The target was YbaB, a DNA-binding protein from Micromonospora, in a sequence that may represent a single domain: MDNSQELDRALRMSQELQRKAEAFQSRLSEVTGQGSDDSGLVQVSVGLSGGLSDVYVDPRAMRLASQDLADAFKHAHQAATQDMQNRLMEAQREAFGDDLLSGMLDGSRSPDELLGDMRRTTEAGLDASLDEIERLRRRLS

Its site was an extended, mostly helical surface where leucines, methionines and phenylalanines lay among glutamines and acidic residues, with one short loop. The starting design was a helical minibinder of 88 residues: SSPALRFAFSLFSFLYRIGLRLRDYALERFADLVDESDRREADRELRDARGRLRRALADGDADALRRVFEDALERFQRFLRRLKRRQR

Computed backbone of the complex, before any changes:
């Protein structure tokens, strides 16, 4: 295989990564998390900012003492935030798959091998991203 | 900062690291096509991108982080096209 074919494949791989990143960015703008309190009387959706974007209150919730209703909102928001984080992680897996992570993290593969391995991502790639963000969060605090 | 912003930073930082690995692979794999000017340009671009990344992270600016990744990828594609022209 000559360099021309490998350069073309590297270029196509780079363009595919760009398209996957753009697709994920579009998905990211639409993602919401949904959650409820333990009794299901309050249900909320949260967006990327962490704010409430949709709220449902069952009429039976109006029988709660005001503090119990406030607690229900807090619990629903906490659940929605966790759901949003889970959905973001799933969207990352759907957009990039296991193959991209495995091939890129090894750093030892030709463009053809990396493209062939893009279906086998590893938990290590995701963990390394989370570790890098944790280091960053420490510096920003 | 919100969990969504933290996730966006994680993702684009991860994508940037993938881009760095792809860049390093190409510099090694196509070393016979890469000249000293290319290596100096790659080093300058890396320093610039790291500075922009650091500022985006410090400012909590996820869009700036995304742009750093996109710019780096576009520059890498131009680099590959330049190598393709040289193999003749």
């Amino acid at each position: 295989m000559d360099n021309s074919q490998e350069l073309d494949r590297a270029l196509r791989m780079s363009q595919e990564l760009q398209r996957k990143a753009e697709a994920f960015q579009s998905r990211l703008s639409e993602v919401t998390g949904q959650g409820s309190d333990d009794s299901g009387l309050v249900q909320v959706s949260v967006g990327l900012s962490g704010g409430l974007s949709d709220v449902y209150v069952d009429p039976r919730a109006m029988r709660l003492a005001s503090q119990d209703l406030a607690d229900a909102f807090k619990h629903a928001h906490q659940a929605a935030t966790q759901d949003m984080q889970n959905r973001l992680m799933e969207a990352q897996r759907e957009a990039f798959g296991d193959d991209l992570l495995s091939g890129m993290l090894d750093g030892s593969r030709s463009p053809d091998e990396l493209l062939g391995d893009m279906r086998r991502t590893t938990e290590a790639g995701l963990d390394a991203s989370l570790d890098e963000i944790e280091r960053l969060r420490r510096r920003l605090s | 900062s919100s969990p969504a912003l933290r996730f966006a930073f994680s993702l684009f930082s991860f994508l940037y690291r993938i881009g760095l690995r792809l860049r390093d692979y190409a510099l090694e794999r196509f070393a016979d096509l890469v000249d000293e000017s290319d290596r100096r340009e790659a080093d300058r671009e890396l320093r610039d991108a790291r500075g922009r990344l650091r500022r985006a992270l410090a400012d909590g600016d996820a869009d700036a982080l995304r742009r750093v990744f996109e710019d780096a990828l576009e520059r890498f594609q131009r680099f590959l096209r330049r190598l393709k022209r040289r193999q003749r």

Binder helix 1 lay against target Phe24, Leu48, Leu88 and Phe96, while helix 3 followed the target's N-terminal helix from Ser4 to Gln25. All structures and effects on binding were computed, not measured, and may be mistaken. Each variant was made from the best design so far, the incumbent, and compared with it.

The first variant was Phe12→Met/Gln77→Met. In helix 1, Phe12 had grazed target Gln25; in helix 3, Gln77 had touched target Leu11 and hydrogen-bonded to Ser14 and Gln18. The pair was predicted to weaken binding. Met12 met target Phe24 and Met77 lay against Ser14, Gln15 and Gln18, but these contacts probably did not repay the lost hydrogen bonds.

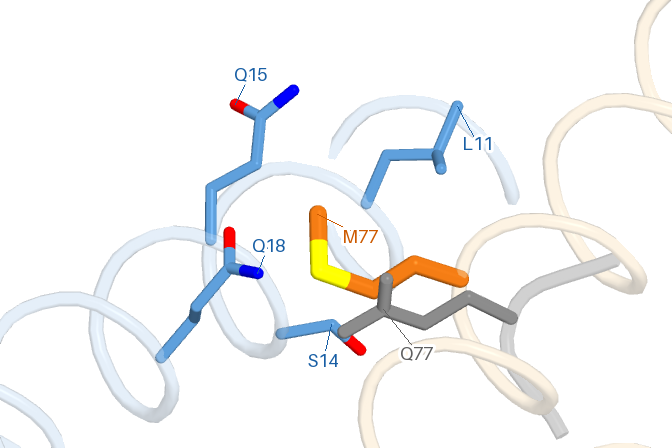
Gln77→Met beside target Leu11, Ser14, Gln15 and Gln18, with the old side chain gray, the new one orange and target residues blue. Dashes in these pictures mark polar contacts in a single prediction; the text goes by what most predictions agree on, which may be fewer bonds.

Phe14→Trp enlarged a helix 1 residue that had no consistent partner. Predicted binding was essentially unchanged. The indole reached target Leu114 in a shifted pose, a contact that apparently brought no net benefit.

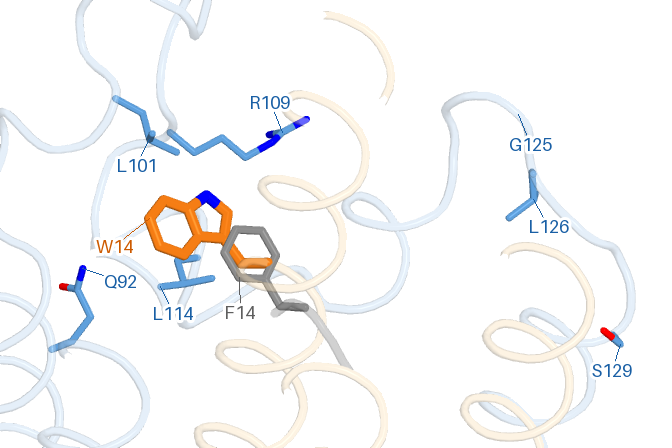
Phe14→Trp with target residues including Leu101, Leu114 and Leu126.

Arg29→Asn/Lys84→Arg altered two polar contacts: Arg29 had hydrogen-bonded to target Asn3 and touched Glu6, and Lys84 had formed a salt bridge with target Asp8. The variant ranked lower. It could not be placed reliably on the target, leaving the cause unclear.

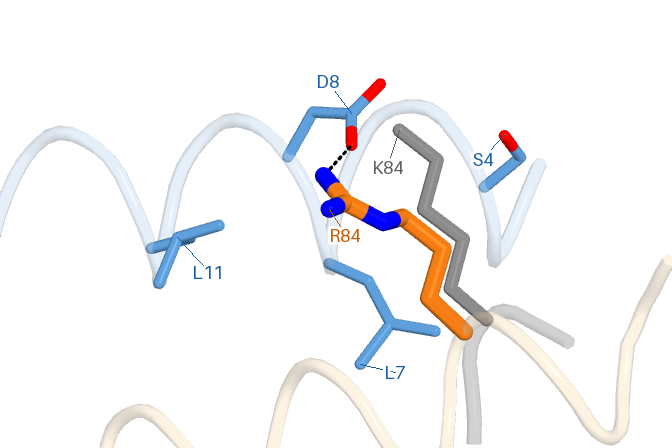
Lys84→Arg near target Ser4, Leu7, Asp8 and Leu11.

Arg21→Ala/Arg66→Phe replaced arginines that had rested on target Leu105 and Gln25, respectively. This variant was predicted to bind more tightly and became the incumbent. Ala21 had no regular partner, but Phe66 in helix 3 spread across target Ala21, Glu22 and Gln25. As the pose shifted, binder Phe12 reached target Leu28, and binder Asp63 hydrogen-bonded to target Gln25. A flat ring plausibly suited the surface around a small alanine, although neither edit was tested alone.

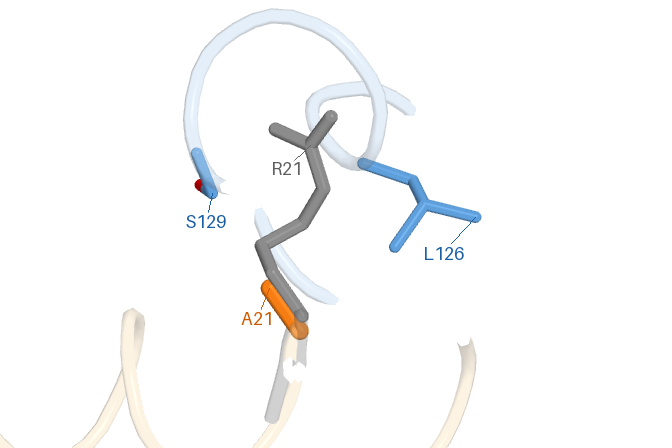
Arg21→Ala near target Leu126 and Ser129, with the old binder laid onto the new pose.

In Leu15→Arg/Leu83→Asp, the original leucines had contacted target Phe96 and Leu7, respectively. The edits were predicted to destabilize the complex severely. No dependable binding geometry emerged; placing charges against hydrophobic partners was a likely cause.

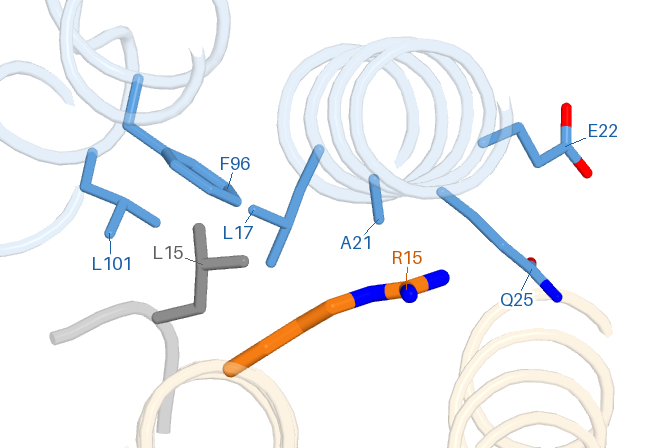
Leu15→Arg with target residues including Phe96 and Leu101.

Next came Phe7→Asp/Phe30→His/Glu70→Val. Phe7 had lain against target Leu88 and Met89, Phe30 against target Asn3, Glu6 and Leu7, and Glu70 near the like charge of target Glu22. Predicted binding diminished. Asp7 made only glancing contacts, His30 kept target Asn3 and Leu7, and Val70 met target Gln18. Losing aromatic packing may have outweighed any relief of repulsion.

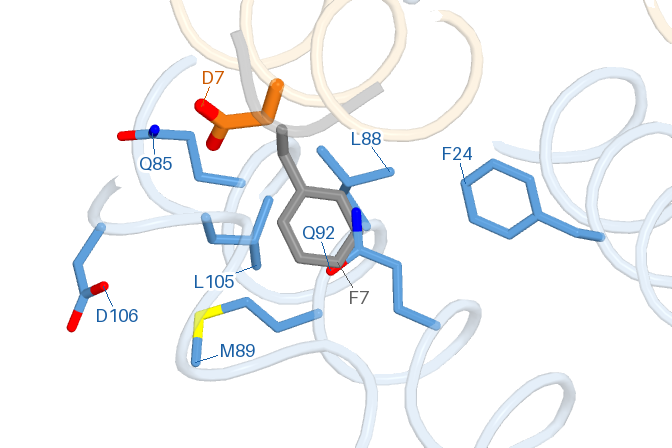
Phe7→Asp among target residues including Gln85, Leu88 and Met89.

Leu11→Ala/Phe69→Trp/Glu70→Tyr changed the same glutamate, a leucine touching target Phe24 and Gln92, and a phenylalanine touching target Leu17 and Ala21. It ranked about level with the incumbent and was not kept. Ala11 contacted target Phe24 and Leu28, Trp69 retained the old ring's partners, and Tyr70 hydrogen-bonded to target Gln25 and the Ala21 backbone. Losses at the binder's N-terminus, including its hydrogen bond to target Leu48, perhaps offset these gains.

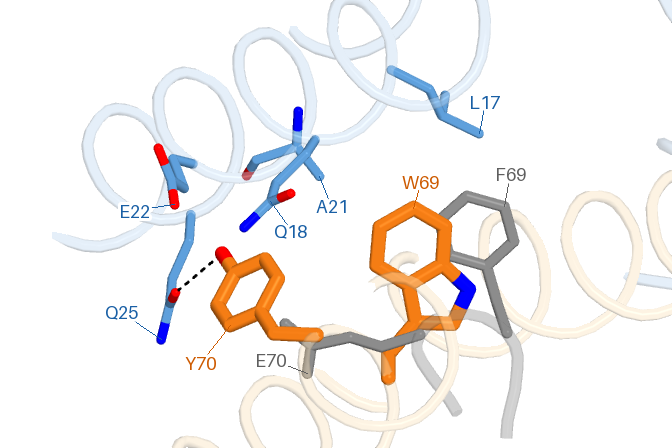
Glu70→Tyr and Phe69→Trp beside target Leu17, Gln18, Ala21, Glu22 and Gln25.

Tyr25→His exchanged a helix 1 ring that had only brushed target Glu6. The ranking hardly moved. His25 met target Arg137 while binder Phe7 lost target Met89, possibly an even trade.

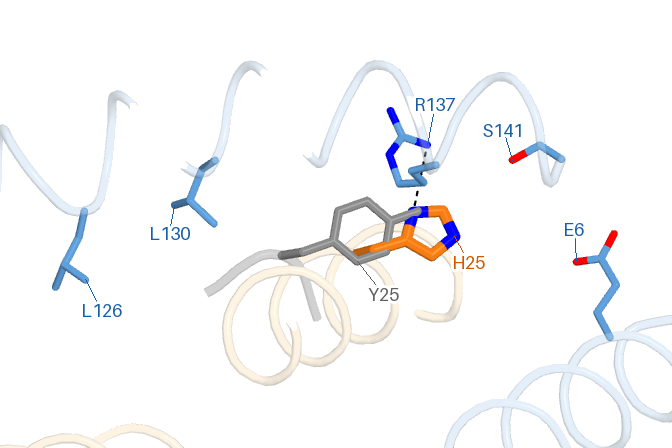
Tyr25→His with target residues including Glu6 and Arg137.

Phe12→Leu/Leu20→Phe involved a ring seated on target Phe24 and Leu28 and a leucine at the fringe of target Thr122. The variant was predicted to bind more weakly. Neither new side chain held a lasting contact, suggesting that leucine at position 12 lacked the ring's reach.

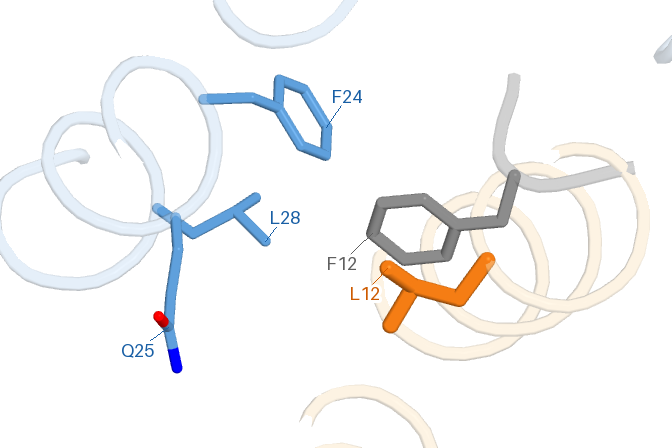
Phe12→Leu beside target Phe24, Gln25 and Leu28.

Arg17→Lys/Leu53→Ile/Leu73→Trp spanned all three helices. Arg17 had touched target Met118, Leu53 had no regular partner, and Leu73 had fitted against target Leu17 and Gln18. It ranked far lower. Lys17 met target Leu130, Ile53 met Ile133, and Trp73 lay on Ser14 and Leu17. Binder Phe69 lost target Leu17, so the bulky indole may have disturbed the seating of helix 3.

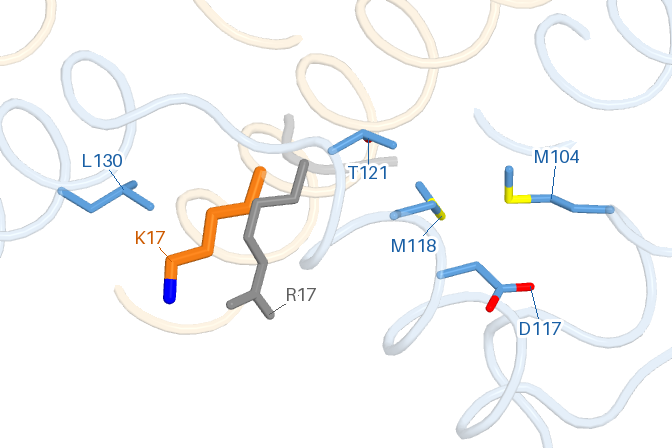
Arg17→Lys with target residues including Met118 and Leu130.

Tyr16→Met/Phe66→Lys replaced an unengaged tyrosine and the ring covering target Ala21, Glu22 and Gln25. Binding was predicted to weaken greatly. Met16 skimmed target Ile133, Lys66 kept only Gln25, and the contacts gained earlier by binder Phe12 and Asp63 disappeared. This supported, without isolating, a preference for an aromatic ring over a flexible cation at position 66.

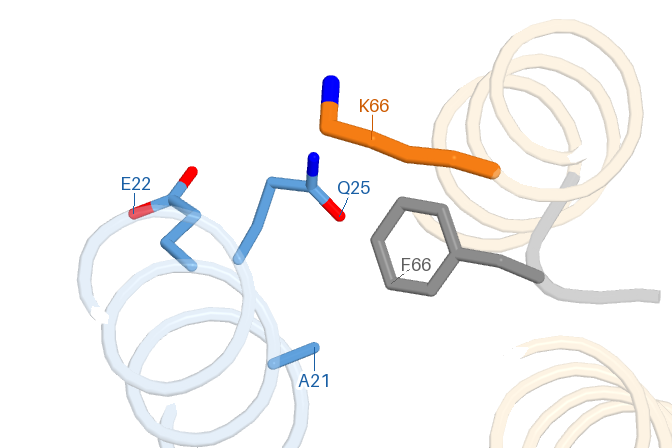
Phe66→Lys beside target Ala21, Glu22 and Gln25.

Leu5→Ile/Phe14→Arg/Tyr25→His lay wholly in helix 1. Leu5 had rested on target Leu48, while Phe14 and Tyr25 had grazed target Leu101 and Glu6, respectively. Together the edits were predicted to boost binding, and all were carried forward. Ile5 sat loosely by the target loop, His25 met target Leu115 and Met118, and Arg14 lay against target Leu105 and hydrogen-bonded to its backbone. Binder Leu15 and Ile18 also closed on Leu105. Arginine can offer both an aliphatic stem and a donor for a backbone carbonyl, which may have helped, though its contribution was not separated.

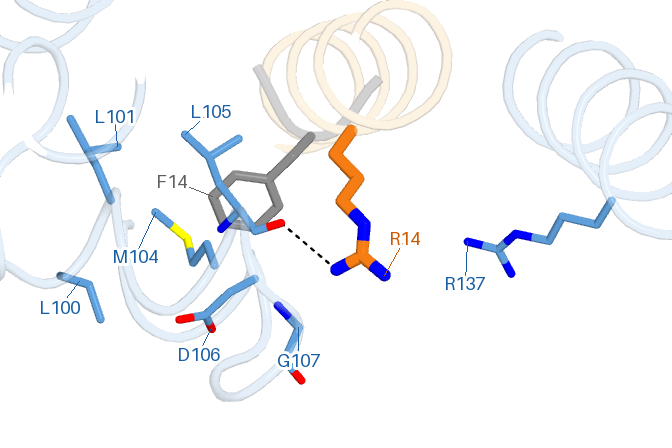
Phe14→Arg among target residues including Leu101, Met104 and Leu105.

Glu28→Arg/Lys84→Ala changed a glutamate without a steady partner and a lysine that touched target Leu7 and paired with Asp8. The predicted effect was negligible. Arg28 stayed unengaged and Ala84 scarcely reached target Leu7, implying that the salt bridge contributed little, as is common for exposed ion pairs.

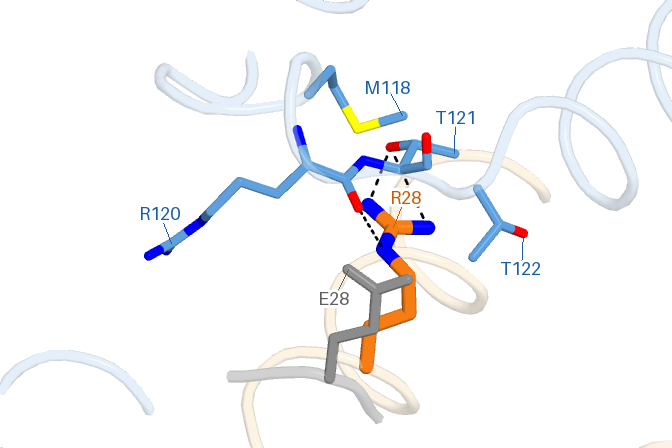
Glu28→Arg with target Met118, Arg120, Thr121 and Thr122.

Ala8→Val added two methyl groups to a helix 1 residue in marginal contact with target Leu28. The edit was predicted to stabilize the complex, giving a new incumbent. Val8 now pressed against that leucine, probably filling a small hydrophobic gap.

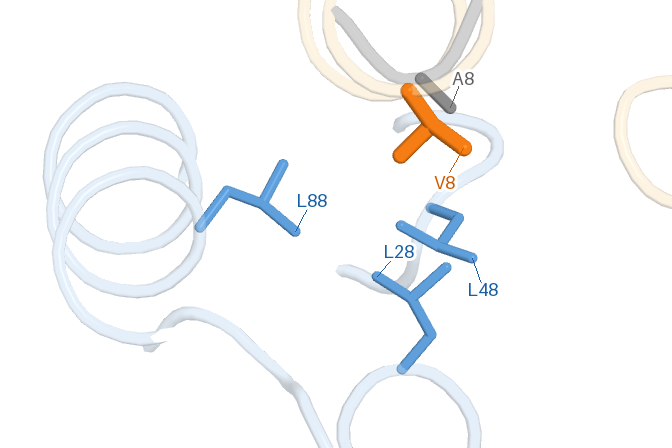
Ala8→Val beside target Leu28, Leu48 and Leu88.

In Leu20→Val/His25→Ile/Asp32→Tyr, Leu20 had brushed target Met118, His25 by now had no firm contact, and Asp32 had skimmed target Asn3. The variant ranked much the same and was set aside. Val20 was unengaged, Ile25 met target Asp112 and Leu115, and Tyr32 hydrogen-bonded to Asn3. Binder Arg29 and Phe30 lost that asparagine, so contacts seemed to be exchanged more than added.

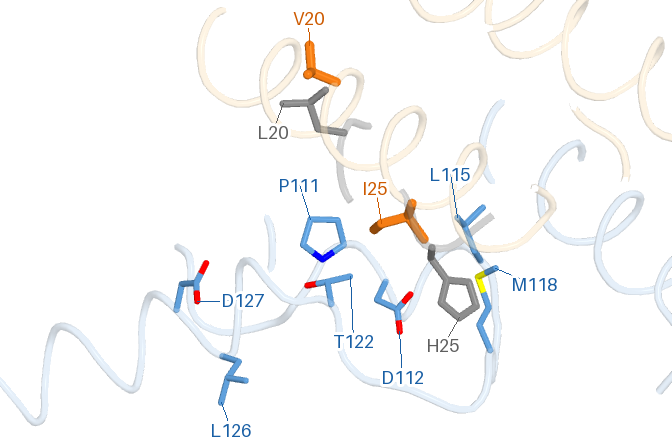
His25→Ile and Leu20→Val with target residues including Asp112, Leu115 and Met118.

Ala21→Arg/Asp24→Arg/Gln77→Pro altered an alanine near target Leu126, an aspartate on target Thr122, and the glutamine hydrogen-bonded to target Ser14 and Gln18. Much weaker binding was predicted. Arg21 reached target Pro111 and Met118, and Arg24 bonded to the target backbone at Arg119 and Arg120, but Pro77 lost both hydrogen bonds. Proline may also have distorted helix 3, where Phe66 and Phe69 lost contacts.

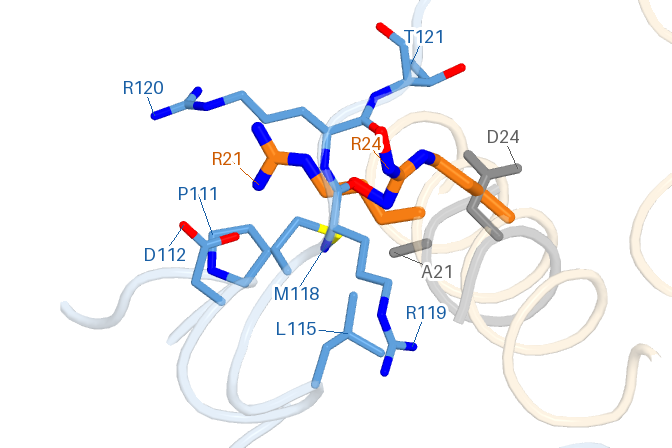
Asp24→Arg and Ala21→Arg with target residues including Pro111, Met118, Arg119 and Arg120.

Phe12→His/Phe30→Leu replaced one ring lying on target Phe24 and Leu28 and another on target Asn3, Glu6 and Leu7. The pair was predicted to diminish binding sharply. His12 hydrogen-bonded to target Gln25 instead, Leu30 kept Glu6 and Leu7, and the shifted binder lost contacts with the target loop. Leaving the hydrophobic patch probably cost more than the hydrogen bond returned.

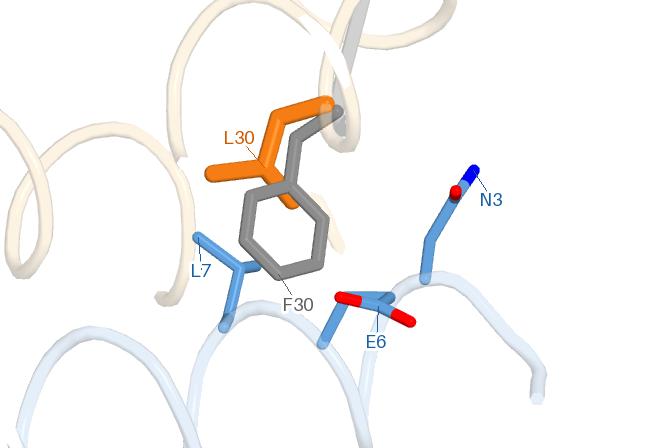
Phe30→Leu near target Asn3, Glu6 and Leu7, with the old binder laid onto the new pose.

The best design overall carried Leu5→Ile/Ala8→Val/Phe14→Arg/Arg21→Ala/Tyr25→His/Arg66→Phe and ranked far higher than the start, with a confidently predicted interface. Its sequence was: SSPAIRFVFSLFSRLYRIGLALRDHALERFADLVDESDRREADRELRDARGRLRRALADGDADALFRVFEDALERFQRFLRRLKRRQR

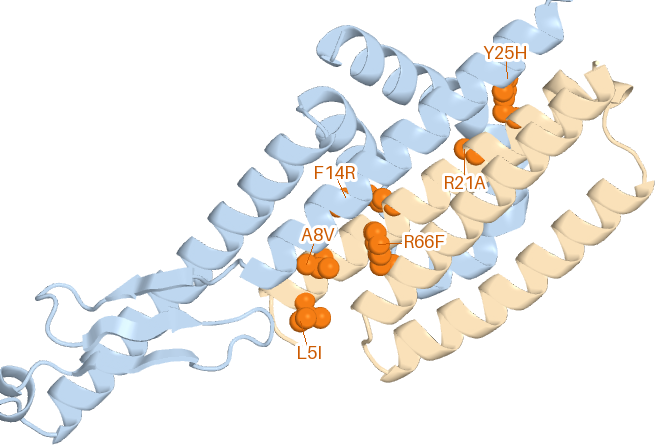
The final complex, with the target pale blue, the binder pale orange and side chains that differ from the start as orange spheres.

The predictions favored a hydrophobic face on binder helix 1, with Phe7, Val8, Phe12 and Leu15 covering target Phe24, Leu28, Leu88, Met89 and Phe96, flanked by Arg14 at target Leu105 and Phe30 at target Leu7. On helix 3 they favored aromatic rings at 66 and 69 around target Ala21, leucines at 73 and 83, and a glutamine at 77 to hydrogen-bond with target Ser14 and Gln18. Only the benefit of Val8 was isolated; the other preferences were inferred from combined edits. The changes to avoid were charges at hydrophobic contacts, replacement of Phe12, extra bulk at 73 and proline within helix 3. Added contacts at the margins generally did not make up for a disturbed center.